Interviewer: The target is an Encephalitozoon cuniculi protein similar to the apoptosis-related TFAR19, with this sequence: MDQSDELIRRILDERSLEALCTLKHINKEKGEGLQNMLVQHFYATRRPIVYDEYIEIAKKMEEKSSSPVVNFKRRGSFFDLDDI

The starting antibody Fv is: VH: QVQLVQSGGEVKKPGASVKVSCKASGYTFTDSAISWVRQAPGQGLEWMGWILPITGLTNYEQKFQGRVTMTTDTSTGTAYMELRSLTSDDTAVYYCARSSLTPSPDNPPGVMDVWGQGTTVTVSS VL: DIQLTQSPDSLAVSLGERATINCKSSQSLYFSILGRNELAWYQQKPGQPPKLLIYWASNRASGVPDRFSGSGSGTDFTLTISSLQAEDVAVYYCQQSYTSSYTFGGGTKVDIK

In silico complex, binder last:
């Protein structure tokens, strides 16, 4: 987690980093979830993440967390392996 | 115990499609990518692409663009690779392999640390 | 994209002797953001899937015997088996993950002389 925090500063542009920091302040669980997703995306794509990509990834996280389940749990986003 | 178990071998005719499954167990499925690698008889390893289960993002080797589709079912921890418009050149053993995406001193991202047993696909007329 | 050229294509080595396999990349594999060389080595025995041996050019994967070592940086990499054992007869592949589109070397077959 500490290594992830250091890495995220190297791979996000300034605008994306500000947006992530804001999200982590507003909702820590969602912010940490998005950060994990961004790190995995970086390791897969092998390039830094620009703001347009940040937005697309964030949208994908929200789509996953809105899965049609009767007892929807927001903490069960894309990063939660218990989600469908 | 981390394991990838693939579907059984198949015999296909030219022009057909094949869909190979790869069932993962023993780890958090969305923490890793799944790569597909094939090996024609007597030949080397050929990377086909990967899929990132957490987002569904795929990256295909140029040679397979338009003919391959990689998908996952996160509820079952299963990856799929479908190859269309088969020719005899597609006769090979097809492997799925886990590529770690979480930082670890022992299991770094970008390496294929766990492999399935392979699925033999034979394309003959 | 990145080409990996292995040499030799095959070699025969007496039991207990040193085997040396080379992998040359068409461009540097040193990934500055991560501070390491994105090069791995795999062993494949007949009828088996490949097995990871070395990652980041020089780090042994878990359970890999000490006789296997990796070295090199940038474009030139070496896999060394310090004292060849009978169970080391296999084909060895290098692989890069510097880009998102992975590439394997052509393989080096190691046999007992």
């Amino acid at each position: 987690m500490d290594q992830s925090d250091e890495l995220i500063r190297r791979i996000l542009d300034e605008r994306s980093l500000e947006a992530l920091c804001t999200l982590k302040h507003i909702n820590k669980e969602k912010g940490e979830g998005l950060q994990n997703m961004l790190v995995q995306h970086f390791y897969a794509t092998r390039r830094p993440i620009v703001y347009d990509e940040y937005i697309e990834i964030a949208k994908k996280m929200e789509e996953k967390s809105s899965s049609p389940v009767v007892n929807f749990k927001r903490r069960g986003s894309f990063f939660d392996l218990d989600d469908i | 115990q981390v394991q990838l178990v693939q579907s059984g071998g198949e015999v296909k005719k030219p022009g057909a499609s094949v869909k190979v499954s790869c069932k993962a167990s023993g780890y958090t499925f969305t923490d890793s990518a799944i790569s597909w690698v094939r090996q024609a008889p007597g030949q080397g390893l050929e990377w086909m692409g990967w899929i990132l289960p957490i987002t569904g993002l795929t990256n295909y080797e140029q040679k397979f663009q338009g003919r391959v589709t990689m998908t996952t079912d996160t509820s079952t921890g299963t990856a799929y690779m479908e190859l269309r418009s088969l020719t005899s050149d597609d006769t090979a053993v097809y492997y799925c392999a886990r590529s770690s995406l979480t930082p670890s001193p022992d299991n770094p991202p970008g390496v294929m640390d766990v492999w399935g047993q392979g699925t033999t696909v034979t394309v003959s007329s | 994209d990145i080409q990996l050229t292995q040499s030799p294509d095959s070699l025969a080595v007496s039991l207990g002797e040193r085997a040396t396999i080379n992998c040359k990349s068409s461009q540097s594999l040193y990934f500055s953001i991560l501070g390491r060389n994105e090069l791995a080595w795999y062993q494949q025995k007949p009828g088996q899937p490949p097995k990871l041996l070395i990652y980041w050019a020089s780090n042994r994967a878990s359970g890999v015997p000490d006789r296997f070592s990796g070295s090199g940086s940038g474009t030139d990499f070496t896999l060394t088996i310090s004292s060849l054992q009978a169970e080391d007869v296999a084909v060895y592949y290098c692989q890069q993950s510097y880009t998102s589109s992975y590439t394997f070397g052509g393989g080096t077959k190691v046999d007992i002389k």

Where do they meet?

Designer: All structures and binding effects here come from computer models rather than measurements. With each chain numbered sequentially, the site centers on the target helix carrying Gln40, Phe42, Tyr43 and Ala44, and on Arg46 in the following loop. The heavy chain lies against the helix, while the light chain meets its aromatic residues and the arginine.

Interviewer: What comes of leucine in place of heavy-chain Ala33, with aspartate in place of light-chain Ser97?

Designer: Predicted binding is improved, and this becomes the baseline. In CDR-L3, Asp97 keeps the backbone hydrogen bond to target Arg46 and adds packing and a salt bridge. In CDR-H1, Leu33 reaches target Ala44. Either replacement could be responsible.

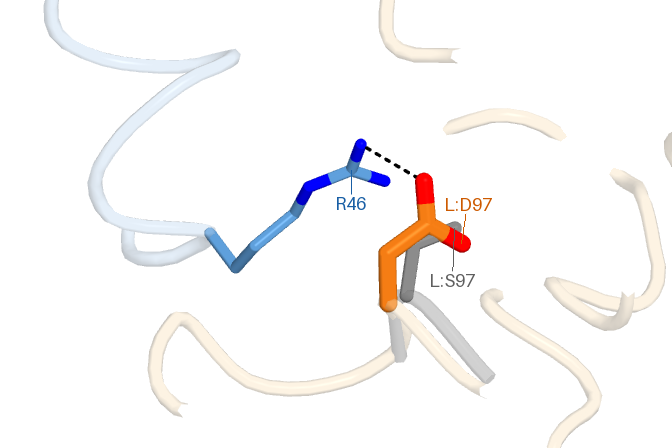
Aspartate in place of light-chain Ser97 beside target Arg46, with the old side chain gray, the new orange and the target blue. These views use one predicted model apiece and draw its polar contacts as dashes; a bond that most other predictions lack is treated as absent in the text.

Interviewer: And glutamine in place of heavy-chain Gly110, with tyrosine in place of light-chain Ser100?

Designer: That variant ranks worse. Gln110 in CDR-H3 rests against target Tyr43 and Arg46 but loses glycine's backbone hydrogen bond to the arginine. Tyr100 in CDR-L3 reaches target Arg47, so extra contact alone seems insufficient.

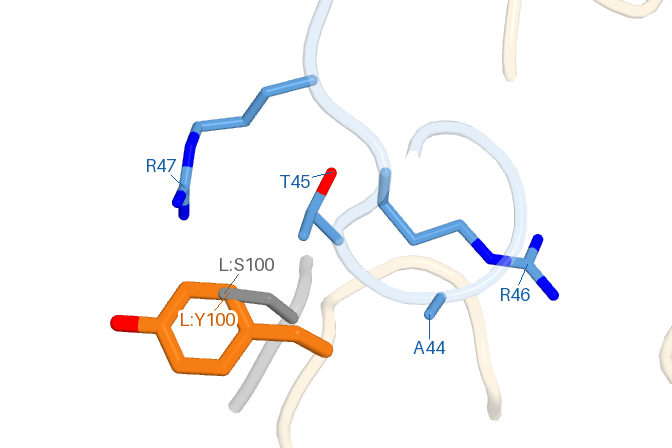
Tyrosine in place of light-chain Ser100, near target Thr45 and Arg47.

Interviewer: What about valine in place of light-chain Leu34?

Designer: Computed binding goes down. This CDR-L1 leucine spans target Phe42 and Tyr43, whereas valine touches only Phe42. It is probably too short to cover both rings.

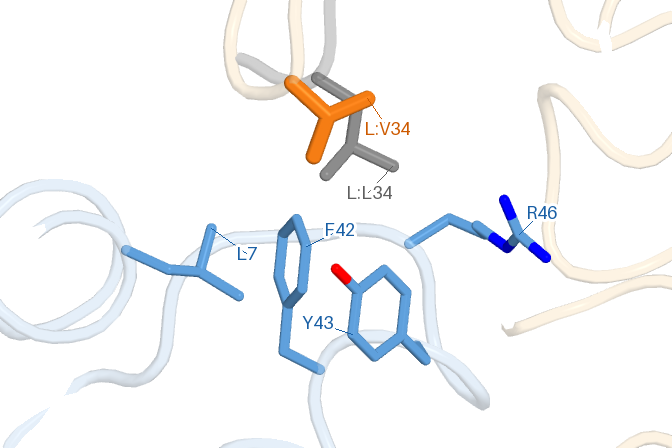
Valine in place of light-chain Leu34, near target Phe42 and Tyr43.

Interviewer: And valine in place of heavy-chain Ile54?

Designer: Predicted binding is essentially unchanged, so isoleucine stays. In CDR-H2, valine still meets target Met37 but gives up contact with Gln40 and a backbone hydrogen bond to Lys64, apparently at little cost.

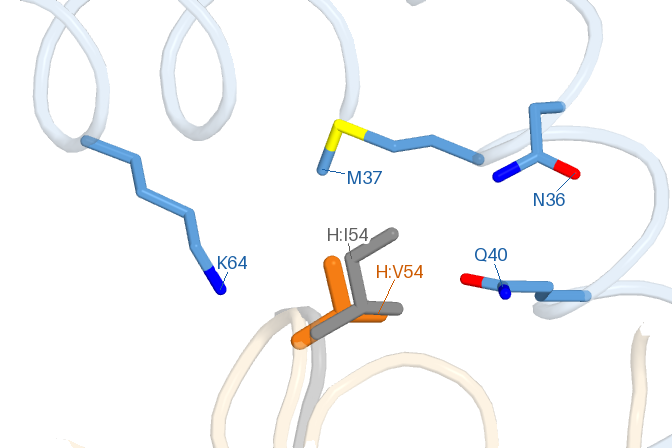
Valine in place of heavy-chain Ile54, near target Met37, Gln40 and Lys64.

Interviewer: How about tyrosine in place of heavy-chain Leu57, with alanine in place of heavy-chain Gly110?

Designer: The variant ranks about the same and is set aside. Leu57 in CDR-H2 only grazes the target, while tyrosine lies against target His41 and Lys60 and hydrogen-bonds to Glu56. Ala110 trades the backbone bond to target Arg46 for contact with Tyr43, and heavy-chain Leu52 leaves target Ala44. Gains and losses may cancel.

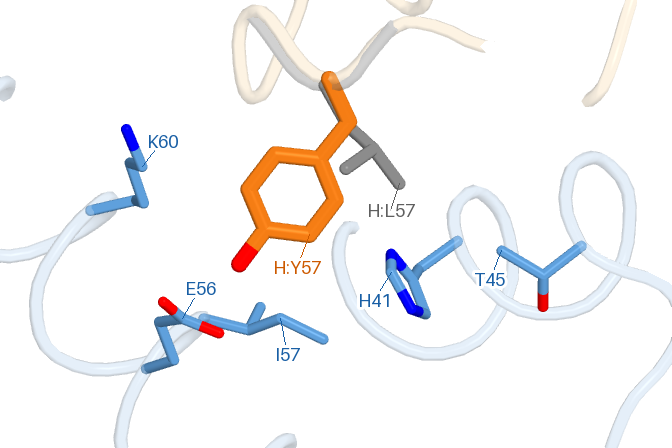
Tyrosine in place of heavy-chain Leu57, near target His41, Glu56 and Lys60.

Interviewer: In the light chain, what about tyrosine in place of Ser32, glutamine in place of Arg36 and isoleucine in place of Ser100?

Designer: Predicted binding is sharply reduced. Gln36 removes a positive charge near target Arg46, and Ile100 still meets target Thr45. However, backbone hydrogen bonds disappear from CDR-L1 position 32 to target Arg10 and from heavy-chain Gly110 to target Arg46, which may contribute.

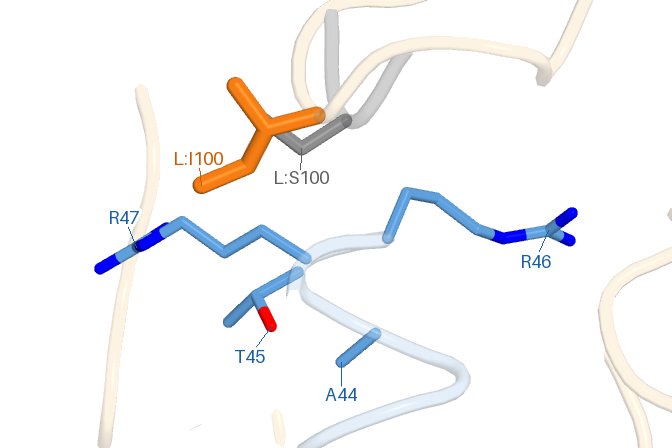
Isoleucine in place of light-chain Ser100, near target Thr45.

Interviewer: What does threonine in place of heavy-chain Pro109 do?

Designer: It is predicted to boost binding and joins the baseline. Both residues sit against target Tyr43, so the contacts don't explain the gain. Removing proline's constraint may let CDR-H3 settle differently.

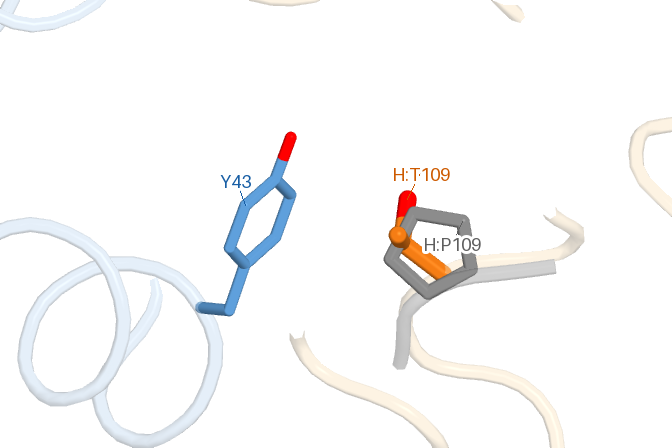
Threonine in place of heavy-chain Pro109, beside target Tyr43.

Interviewer: And tryptophan in place of both heavy-chain Pro103 and light-chain Leu34, plus glutamine in place of light-chain Thr99?

Designer: The calculation strongly disfavors them. Trp103 in CDR-H3 loses proline's contact with target Ser4. Trp34 keeps both target rings but loses Leu7, and neighboring light-chain Ile33 leaves target Pro48, perhaps through crowding. Position 99 stays peripheral.

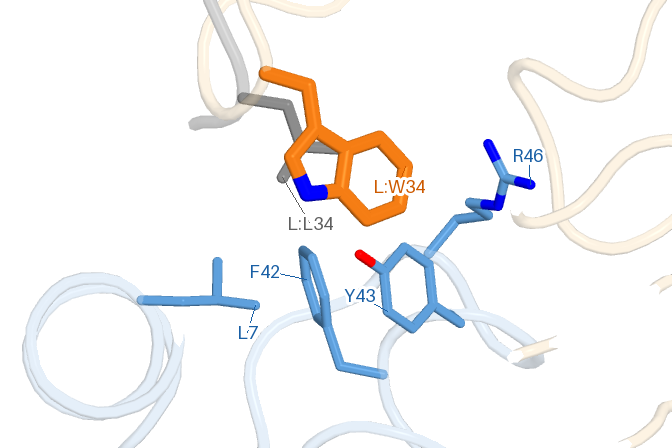
Tryptophan in place of light-chain Leu34, near target Leu7, Phe42 and Tyr43.

Interviewer: What about proline in place of heavy-chain Leu33?

Designer: Computed binding goes down steeply. Leucine only brushes target Ala44 in this baseline, but with proline, heavy-chain Asp31 loses its hydrogen bond to target Gln40, and heavy-chain Leu101 leaves target Gln40 and Tyr43. Proline probably distorts the backbone supporting those contacts.

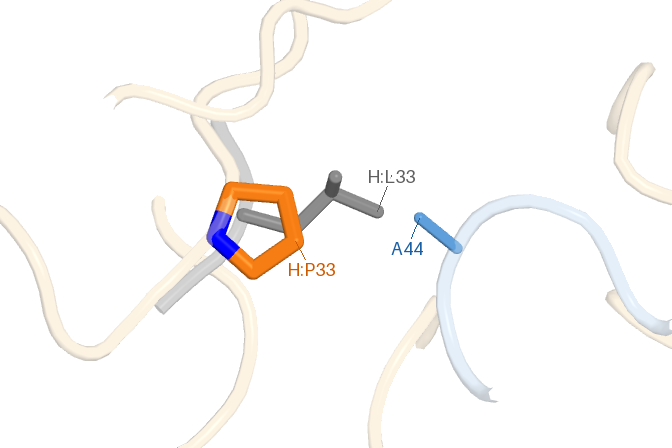
Proline in place of heavy-chain Leu33, near target Ala44.

Interviewer: In the heavy chain, how about asparagine in place of Trp50, glutamine in place of Ser104 and aspartate in place of Gly110?

Designer: Predicted binding is about level, and the baseline stands. Asp110 gains contact with target Tyr43 and a salt bridge to Arg46, possibly offsetting the loss of the CDR-H2 tryptophan's packing against target Ala44. Gln104 makes no lasting contact.

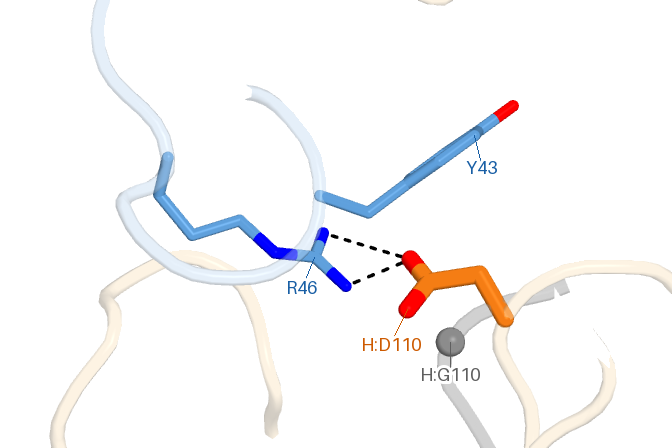
Aspartate in place of heavy-chain Gly110, beside target Tyr43 and Arg46.

Interviewer: And tryptophan in place of light-chain Phe31, with phenylalanine in place of light-chain Ser100?

Designer: This pair ranks far worse. Trp31 in CDR-L1 keeps target Phe42 and Arg46 and adds Tyr43, while Phe100 still meets target Thr45. The contacts leave the drop unexplained.

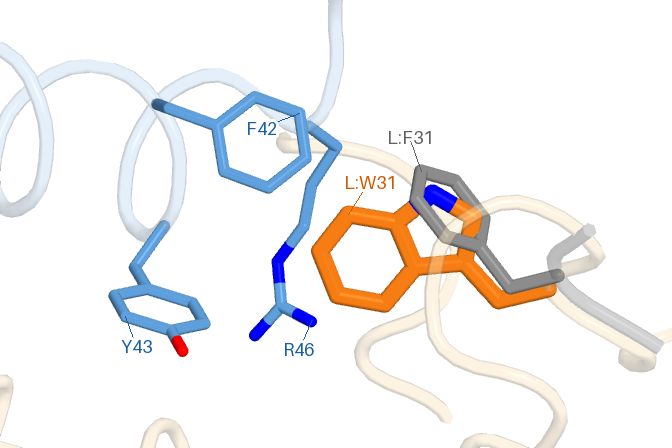
Tryptophan in place of light-chain Phe31, near target Phe42, Tyr43 and Arg46.

Interviewer: What of serine in place of heavy-chain Pro105, alanine in place of heavy-chain Gly110 and valine in place of light-chain Tyr98?

Designer: Computed binding goes up, and all three enter the baseline. Where glycine only skims target Arg46, Ala110 makes a backbone hydrogen bond to it and rests against Tyr43. Ser105 in CDR-H3 gives up target Gln3, and position 98 in CDR-L3 remains marginal. Alanine is a plausible contributor, but no variant isolates it.

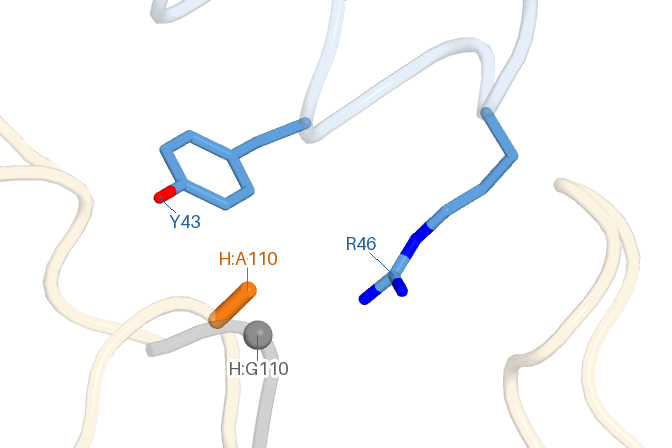
Alanine in place of heavy-chain Gly110 beside target Tyr43 and Arg46, with the old binder laid onto the new pose.

Interviewer: How about histidine in place of heavy-chain Ile54, with glutamate in place of light-chain Phe31?

Designer: They are predicted to diminish binding. His54 keeps isoleucine's contacts and adds a hydrogen bond to target Gln40, but Glu31 loses the packing against target Arg46 and hardly reaches Phe42. An acid seems a poor substitute for that ring, even near an arginine.

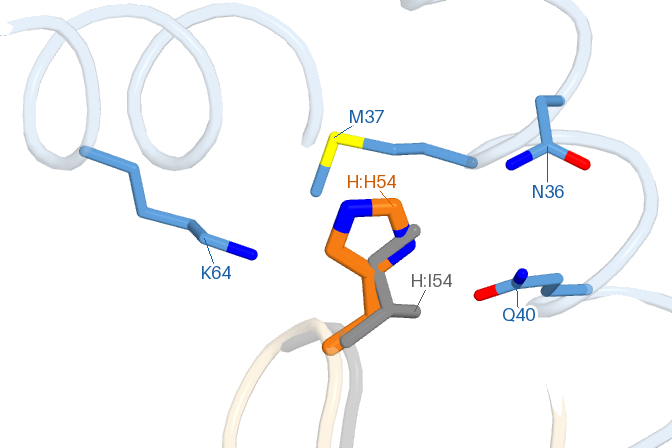
Histidine in place of heavy-chain Ile54, near target Met37, Gln40 and Lys64.

Interviewer: And glutamate in place of heavy-chain Ser105, glycine in place of heavy-chain Ala110 and serine in place of light-chain Asp97?

Designer: Predicted binding is reduced. Ser97 loses the salt bridge to target Arg46, while Gly110 loses both the backbone bond to that arginine and contact with target Tyr43. Glu105 stays clear of the target, so the two reversions are the likelier cause.

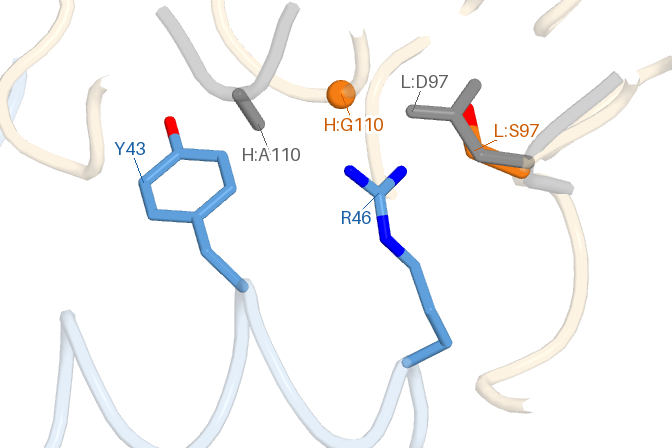
Serine in place of light-chain Asp97 and glycine in place of heavy-chain Ala110, beside target Tyr43 and Arg46.

Interviewer: What does tryptophan in place of light-chain Phe31 do alone?

Designer: Computed binding holds about steady, so phenylalanine stays. The larger ring again adds target Tyr43, without evident benefit. This points to light-chain Phe100 as the problem in the earlier pair, although the baseline has since changed.

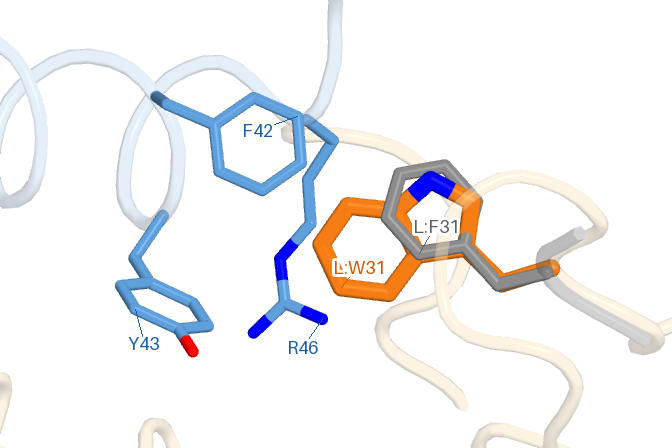
Tryptophan in place of light-chain Phe31, beside target Phe42, Tyr43 and Arg46.

Interviewer: And leucine in place of heavy-chain Thr109, tyrosine in place of heavy-chain Val111 and phenylalanine in place of light-chain Ile33?

Designer: The variant is disfavored by the calculation. Phe33 in CDR-L1 adds packing against target Arg10 and Ile11, Leu109 keeps target Tyr43, and position 111 remains out of contact. Heavy-chain Ala110 loses Tyr43, perhaps displaced by its bulkier neighbors.

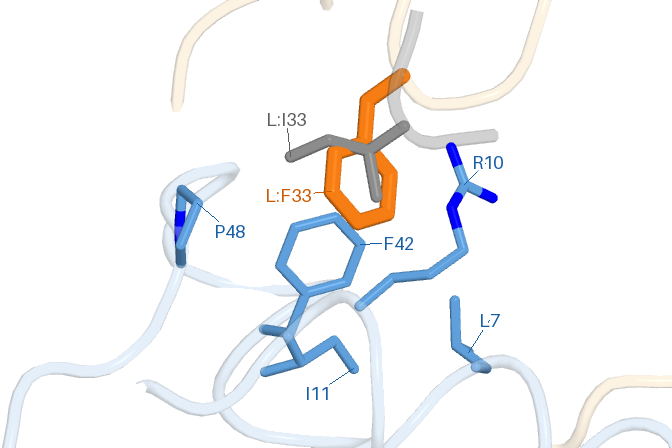
Phenylalanine in place of light-chain Ile33, near target Arg10, Ile11, Phe42 and Pro48.

Interviewer: Which design ranks best overall?

Designer: It carries heavy-chain Leu33, Ser105, Thr109 and Ala110 with light-chain Asp97 and Val98. Predicted binding is greatly improved over the start, and the interface is modelled with confidence. Its sequence is: VH: QVQLVQSGGEVKKPGASVKVSCKASGYTFTDSLISWVRQAPGQGLEWMGWILPITGLTNYEQKFQGRVTMTTDTSTGTAYMELRSLTSDDTAVYYCARSSLTPSSDNPTAVMDVWGQGTTVTVSS VL: DIQLTQSPDSLAVSLGERATINCKSSQSLYFSILGRNELAWYQQKPGQPPKLLIYWASNRASGVPDRFSGSGSGTDFTLTISSLQAEDVAVYYCQQDVTSSYTFGGGTKVDIK

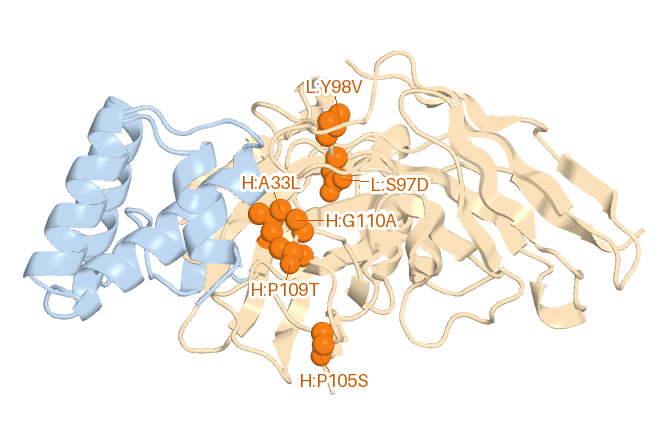
The final complex, with the target pale blue, the binder pale orange and side chains that differ from the start as orange spheres.

Interviewer: What does this target want from a binder?

Designer: The predictions favor surrounding target Arg46 with acids, light-chain Glu38 and Asp97, and a backbone hydrogen bond from the small heavy-chain Ala110. Around target Phe42 and Tyr43, they favor an aromatic ring at light-chain 31, aliphatic light-chain Ile33 and Leu34, and threonine over proline at heavy-chain 109. Hydrophobic heavy-chain Trp50, Leu52, Ile54 and Leu101 cover the helix from target Met37 to Ala44, with valine tolerated at heavy-chain 54.

They argue against proline at heavy-chain 33 and against shortening light-chain Leu34. Light-chain Ser100 is probably best left small, since every variant enlarging it ranks worse, though each carries other replacements too.